# Reading a nanobody interface with the immunity protein Imm1

The starting design is a 125-residue nanobody (VHH) that sits against a largely helical face of its target, the immunity protein Imm1 from Thauera.

Target sequence: MVFKFILALLTNDVLASFLMKWNVQWSDWNSVFERNVATSNEAFTLLDEVRDTAKIPAIVEFFNHEGVSLGIGIGREKTVLTFQKSNDPPYFISIGESNSSGTTTFCYGTEESEYLERNLVDLDSGFRAVQEFLLSGEMPRTLQWEML

Starting nanobody: QVQLQESGGGLVQAGGSLRLSCAASGRTKSIRAMGWFRQAPGKEREFVATIGWSDGSTYYTDSVKGRFTISRDNAKNTVYLQMNSLKPDDTAVYYCAALHEYLTITPDEDYYNYWGQGTQVTVSS

Residues are numbered sequentially along each chain, without an antibody numbering scheme. All structures and binding changes here are computed rather than measured.

CDR3 supplies most of the interface. Its H100, Y102 and L103 cover a hydrophobic patch formed by target F44, L123 and F127, while binder E101 pairs with target R51. Binder N113 hydrogen-bonds to target S40, N41 and Q131. In CDR1, R27 forms salt bridges with target D48 and D52, and binder S30 hydrogen-bonds to that same D48.

Each mutant is made from, and compared with, the baseline, meaning the best design so far.

## E109P/N113R

Can E109P/N113R be regarded as beneficial for engagement of the target?

Result: No, it is predicted to be strongly detrimental. Binder E109 has no steady target contact, whereas N113 sits against target S40, N41, F44 and Q131. The mutant cannot be placed reliably, so its contacts are unknown. A long, charged arginine may fit poorly, or proline may distort CDR3. The starting design remains the baseline.

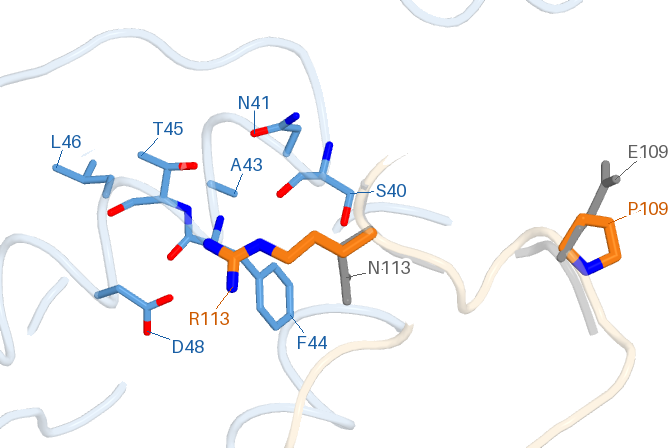
E109P/N113R laid onto the baseline pose near target S40, N41 and F44, with old side chains gray, new ones orange and target residues blue. The close-ups each come from a single predicted structure, whose polar contacts are dashed; the description keeps to bonds found in a majority of the models.

## Y102N/T104E

What happens to binding in the Y102N/T104E mutant?

Result: It is predicted to go up. Like the tyrosine, binder N102 hydrogen-bonds to target R51 and touches L123 and F127, but it also packs against and hydrogen-bonds to target D124. Binder E104 gives up threonine's hydrogen bond to target R128 and only grazes that residue. The small amide may suit the polar rim of the hydrophobic patch, although neither substitution is tested alone. Both enter the baseline.

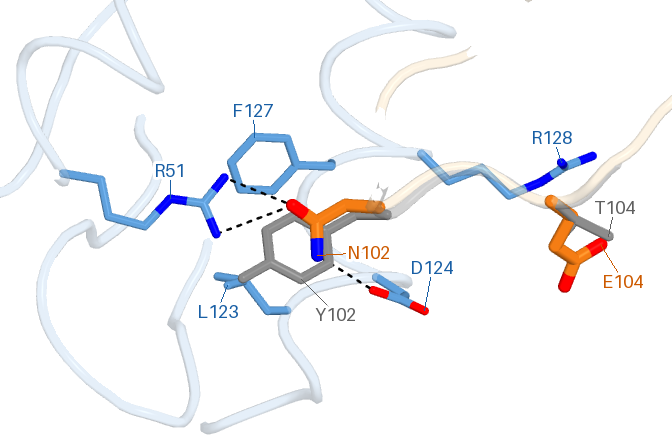
Y102N/T104E beside target R51, L123, D124, F127 and R128.

## Y111I/N113H

Will the target be bound less tightly after Y111I/N113H?

Result: Yes, far less tightly, according to the prediction. In the baseline, binder Y111 lies against target R128, Q131 and E132, while binder N113 hydrogen-bonds to target S40 and touches F44. No dependable pose emerges for the mutant. Isoleucine may fail to replace the broad aromatic surface, or histidine may crowd the site of the smaller amide. The baseline is unchanged.

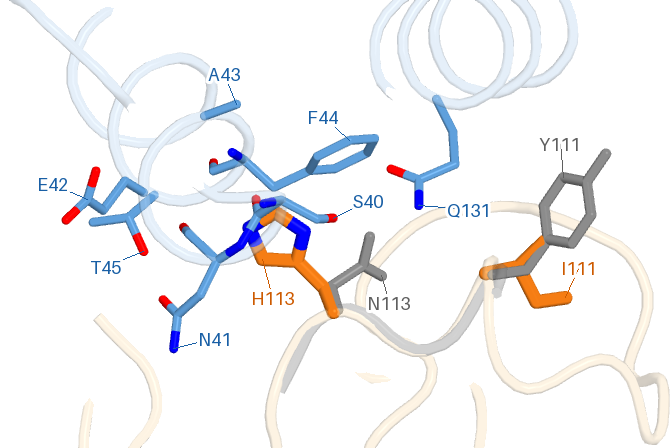
Y111I/N113H laid onto the baseline pose near target S40, N41, F44 and Q131.

## R27Y/D110M

Can R27Y/D110M be considered helpful for engaging the target?

Result: Yes, it is predicted to be beneficial. Binder Y27 trades arginine's salt bridges for packing along target T45, D48 and E49 and a hydrogen bond to D52. It also removes a positive charge near target R51. Binder M110 keeps the backbone hydrogen bond to target Q131 and the contact with L135, and adds packing against E132.

Elsewhere, binder Q1 meets target E42, binder K29 pairs with target D52, and binder Y111 hydrogen-bonds to target R128. Binder N102 loses its hydrogen bond to target R51 and its packing against D124. Broader packing and less charge repulsion plausibly explain the net gain, which belongs to the pair. Both substitutions are carried forward.

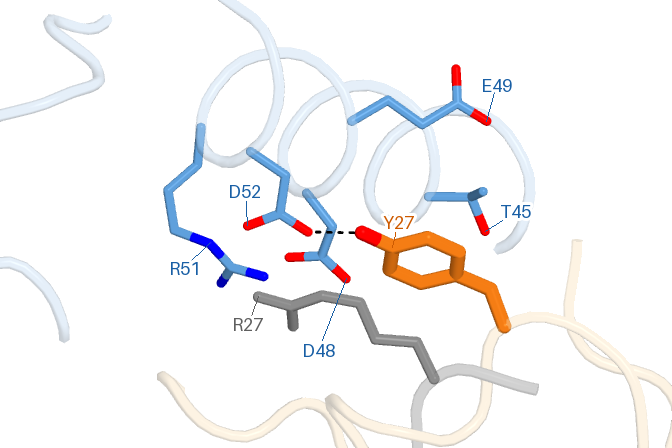
R27Y beside target T45, D48, E49, R51 and D52.

## H100F/L103Y

What happens to binding with H100F/L103Y?

Result: It is expected to fall sharply. Binder H100 and L103 both rest on target F44 and F127, and the histidine also hydrogen-bonds to target D48. Phenylalanine cannot make that bond, and tyrosine may be too bulky in place of leucine. With no trustworthy placement of the mutant, both explanations remain inferences. Neither substitution is kept.

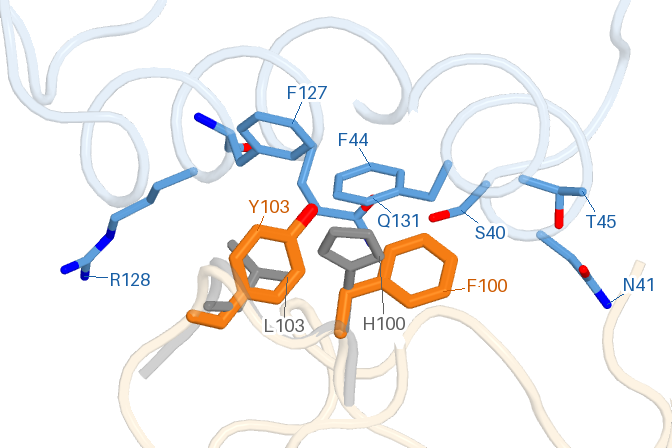
H100F/L103Y laid onto the baseline pose near target F44, F127 and R128.

## Y27W/Y111H

Will the target be held less tightly after Y27W/Y111H?

Result: Yes, the modelled binding is much weaker. Binder Y27 hydrogen-bonds to target D52, and binder Y111 to target R128 and E132. Both replacements remain aromatic but lack the hydroxyl and change the ring's size, so aromatic character alone seems insufficient at one or both sites. The mutant's pose is too uncertain to say which, and the baseline stands.

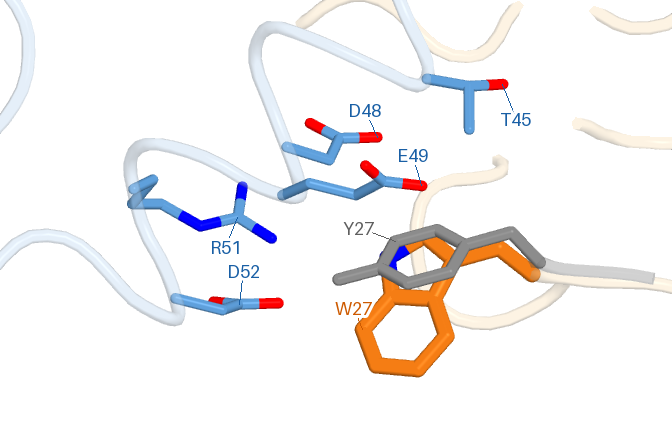
Y27W laid onto the baseline pose near target T45, D48, E49 and D52.

## N113D

Can N113D be regarded as beneficial for binding?

Result: No, it is computed to be highly detrimental, and no reliable complex is found. Binder N113 hydrogen-bonds to target S40 and Q131 and rests against F44. Aspartate has nearly the same shape, but carries a charge and lacks the amide's hydrogen-bond donor. Partly burying that charge beside a phenylalanine is a plausible cost. N113 stays.

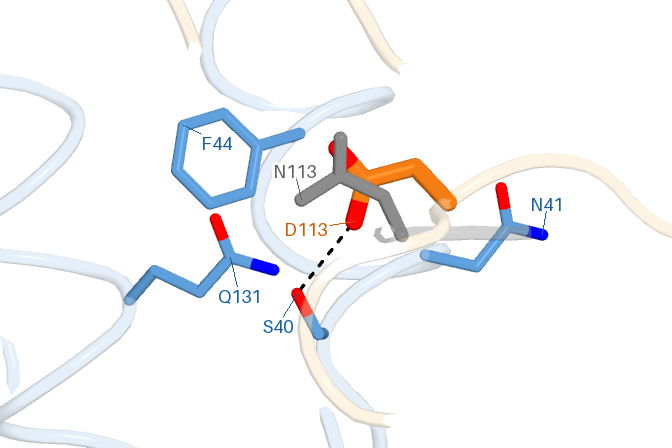
N113D beside target S40, N41, F44 and Q131.

## L103I

What happens to binding in the L103I mutant?

Result: Predicted binding goes up. Binder I103 touches the same target residues as leucine, namely F44, F127 and R128, but its neighbours adjust. Binder N102 gains packing against target L123 and exchanges its earlier hydrogen bond to target D124 for one between backbones. Binder E104 also gains a backbone hydrogen bond to D124, while binder Y111 loses its bond to target R128.

Moving the side-chain branch closer to the backbone may settle the loop more snugly against this helix. I103 joins the baseline.

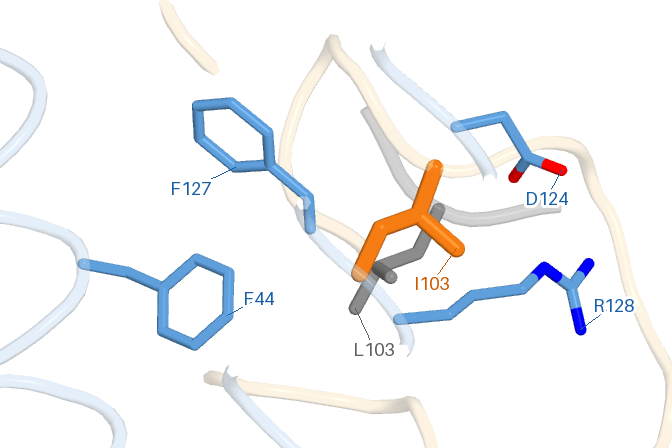
L103I beside target F44, D124, F127 and R128.

## N113M

Will the target be bound less tightly after N113M?

Result: No, it is predicted to be bound about equally tightly. Binder M113 packs against target S40 and F44 but drops asparagine's hydrogen bonds to S40, N41 and Q131. Binder I103 also loses contact with target F44. Those hydrogen bonds therefore appear replaceable, perhaps because a flexible, neutral side chain compensates through packing. The baseline keeps N113.

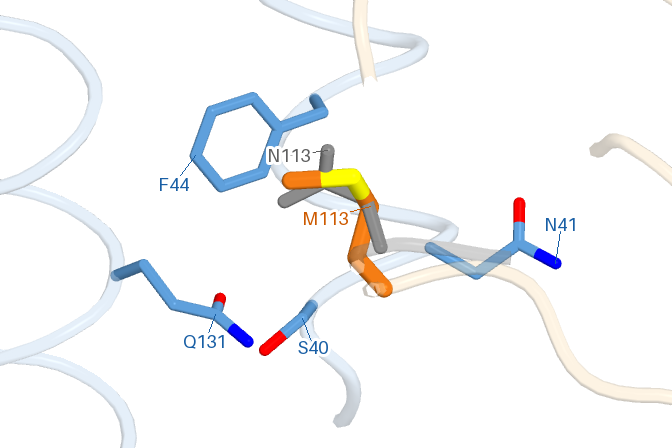
N113M beside target S40, N41, F44 and Q131.

## E101G

Does E101G benefit engagement of the target?

Result: No, it is predicted to be severely detrimental. Binder E101 forms a salt bridge with target R51, which glycine cannot make, and the mutant has no convincing pose. The charge pair probably matters, though glycine may also loosen the loop that presents binder H100 and I103. E101 is retained.

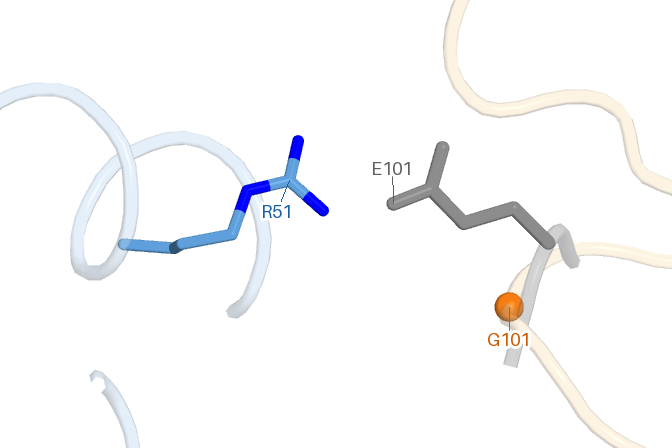
E101G laid onto the baseline pose beside target R51.

## Y27R/E104T

What happens to binding when Y27R/E104T restores two starting residues?

Result: It is expected to stay roughly put. Binder R27 still touches target D48 and replaces the hydrogen bond to D52 with a salt bridge, but brings positive charge near target R51. Binder T104 keeps the backbone hydrogen bonds to target D124 and R128, and replaces a like-charge approach to D124 with another hydrogen bond. Binder Q1 gains contact with target T45, and binder Y112 a backbone hydrogen bond to target Q131.

Either both positions tolerate these alternatives or their effects cancel. The baseline keeps Y27 and E104.

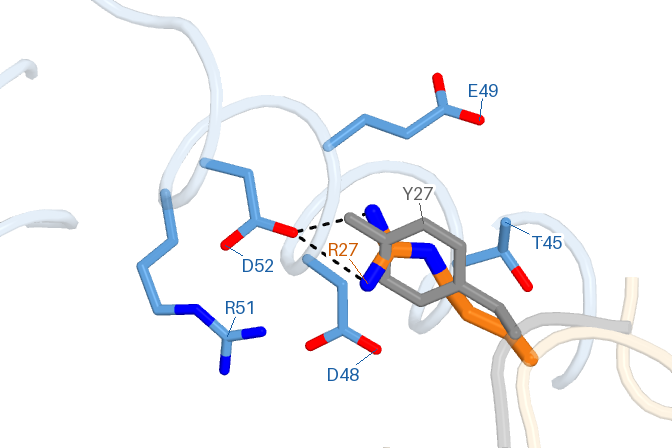
Y27R beside target D48, R51 and D52.

## S30N/M110E

Will the target be held less tightly after S30N/M110E?

Result: Yes, much less tightly in the model. Binder N30 hydrogen-bonds to and packs against target D48, but loses serine's bond to target R51. Binder E110 retains the contacts with target Q131 and L135, yet puts a negative charge beside target E132, where methionine packs. Repulsion and the lost bond could each contribute. Neither substitution is adopted.

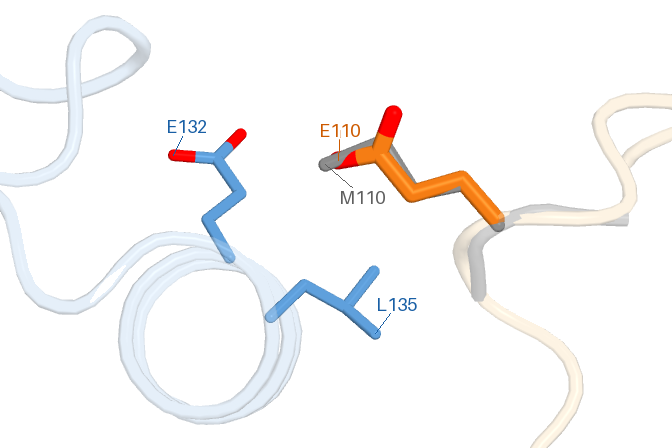
M110E beside target E132 and L135.

## N102Y/Y112G

Can N102Y/Y112G be regarded as beneficial for engagement?

Result: No, the prediction is strongly unfavorable, leaving the pose unresolved. Binder N102 touches target L123 and F127 and bonds to the backbone of D124, while binder Y112 only brushes target Q131. Tyrosine at 102 is accommodated in the starting design, so glycine at 112 may be removing support for the loop, but the pair does not separate the effects. The baseline holds.

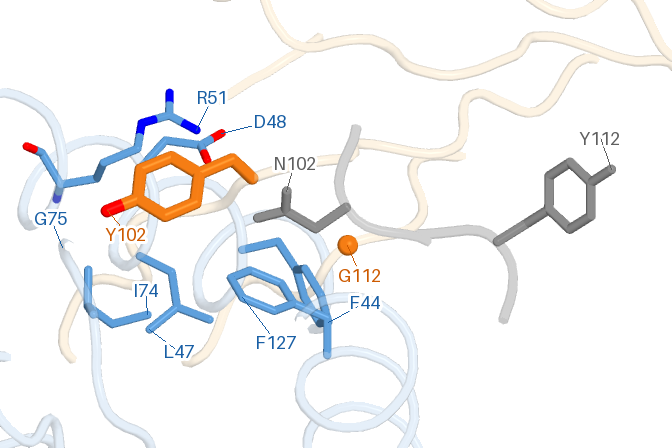
N102Y/Y112G laid onto the baseline pose near target F44, D48, R51 and F127.

## I103F

What happens to binding in the I103F mutant?

Result: Computed binding drops steeply. Binder F103 still contacts target F44, F127 and R128, so its own partners do not explain the drop. Farther along CDR3, N113 loses its hydrogen bond to target Q131, and binder Y114 loses contact with target F44. The larger ring may push that part of the loop out of position. I103 stays.

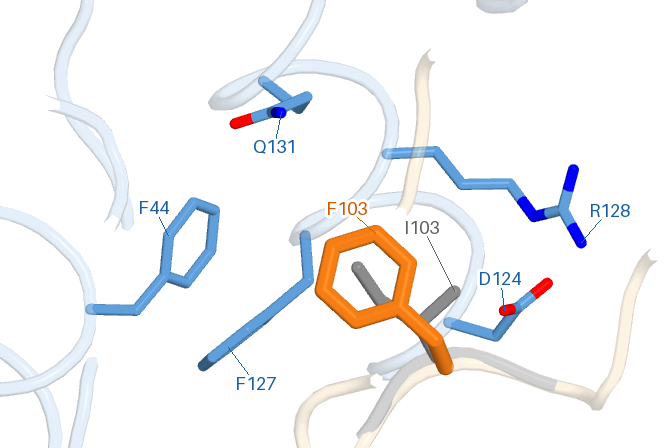
I103F beside target F44, F127, R128 and Q131.

## Y111P/Y112T

Will the target be bound less tightly after Y111P/Y112T?

Result: Yes, predicted binding is far weaker, with no credible placement. Binder Y111 spans target R128, Q131 and E132 and hydrogen-bonds to the last, whereas binder Y112 scarcely reaches the target. Proline removes that aromatic surface and restricts the backbone, and threonine may further alter the loop. Both tyrosines are retained.

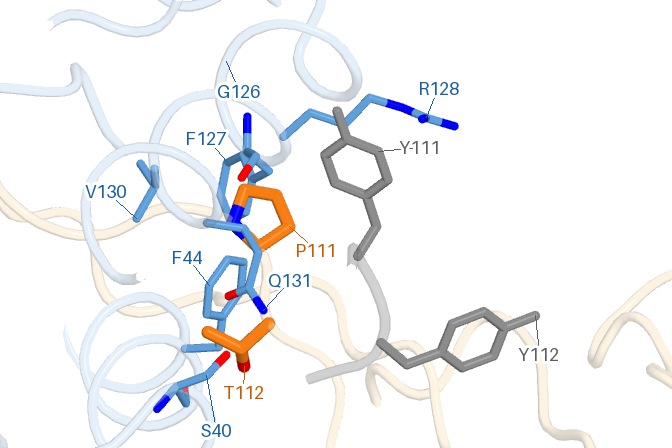
Y111P/Y112T laid onto the baseline pose near target F127, R128 and Q131.

## H100E/I103H

Is H100E/I103H beneficial for engaging the target?

Result: No, it is predicted to be very detrimental. Binder H100 and I103 cover target F44 and F127. Glutamate at 100 would bring negative charge toward target D48, histidine's hydrogen-bond partner, while histidine at 103 would put a polar ring on the hydrophobic patch. These are inferences, since the mutant cannot be positioned with confidence. The baseline is unchanged.

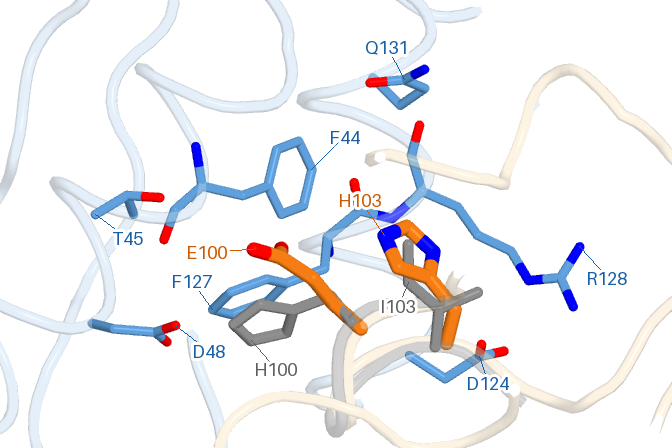
H100E/I103H laid onto the baseline pose near target F44, D48, F127 and R128.

## The final design: R27Y/Y102N/L103I/T104E/D110M

The best design carries these five substitutions. Its predicted binding is far better than that of the starting design, and its interface is modelled with confidence.

Final nanobody: QVQLQESGGGLVQAGGSLRLSCAASGYTKSIRAMGWFRQAPGKEREFVATIGWSDGSTYYTDSVKGRFTISRDNAKNTVYLQMNSLKPDDTAVYYCAALHENIEITPDEMYYNYWGQGTQVTVSS

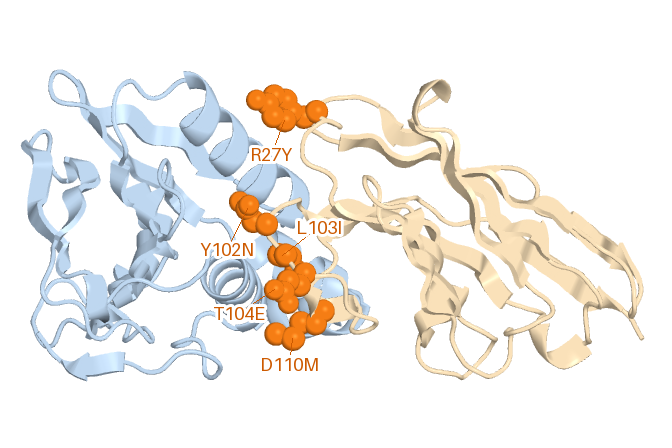
The whole final complex, with the target pale blue, the binder pale orange and side chains that differ from the start as orange spheres.

## What Imm1 wants from a binder

The predictions favor a close fit over target F44 and F127. At binder position 103 this means a branched aliphatic side chain, with isoleucine ahead of leucine and phenylalanine far behind. Around it, the favored binder has H100 bonding to target D48, an acidic E101 pairing with target R51, and a small, polar N102 beside target D124.

Toward the edges, the predictions favor binder M110 and Y111 against the target helix from R128 to L135, and binder S30 by target D48 and R51. These preferences, like those at 100 and 102, rest on paired substitutions. Binder position 113 accepts neutral asparagine or methionine, and Y27 with E104 performs about like R27 with T104.

The predictions disfavor aspartate at binder position 113, glycine at 101 and rings at 103. Paired substitutions also caution against acidic residues at 100 and 110, which face target D48 and E132, and against introducing proline or glycine elsewhere in CDR3, even where the original residue makes little contact with the target.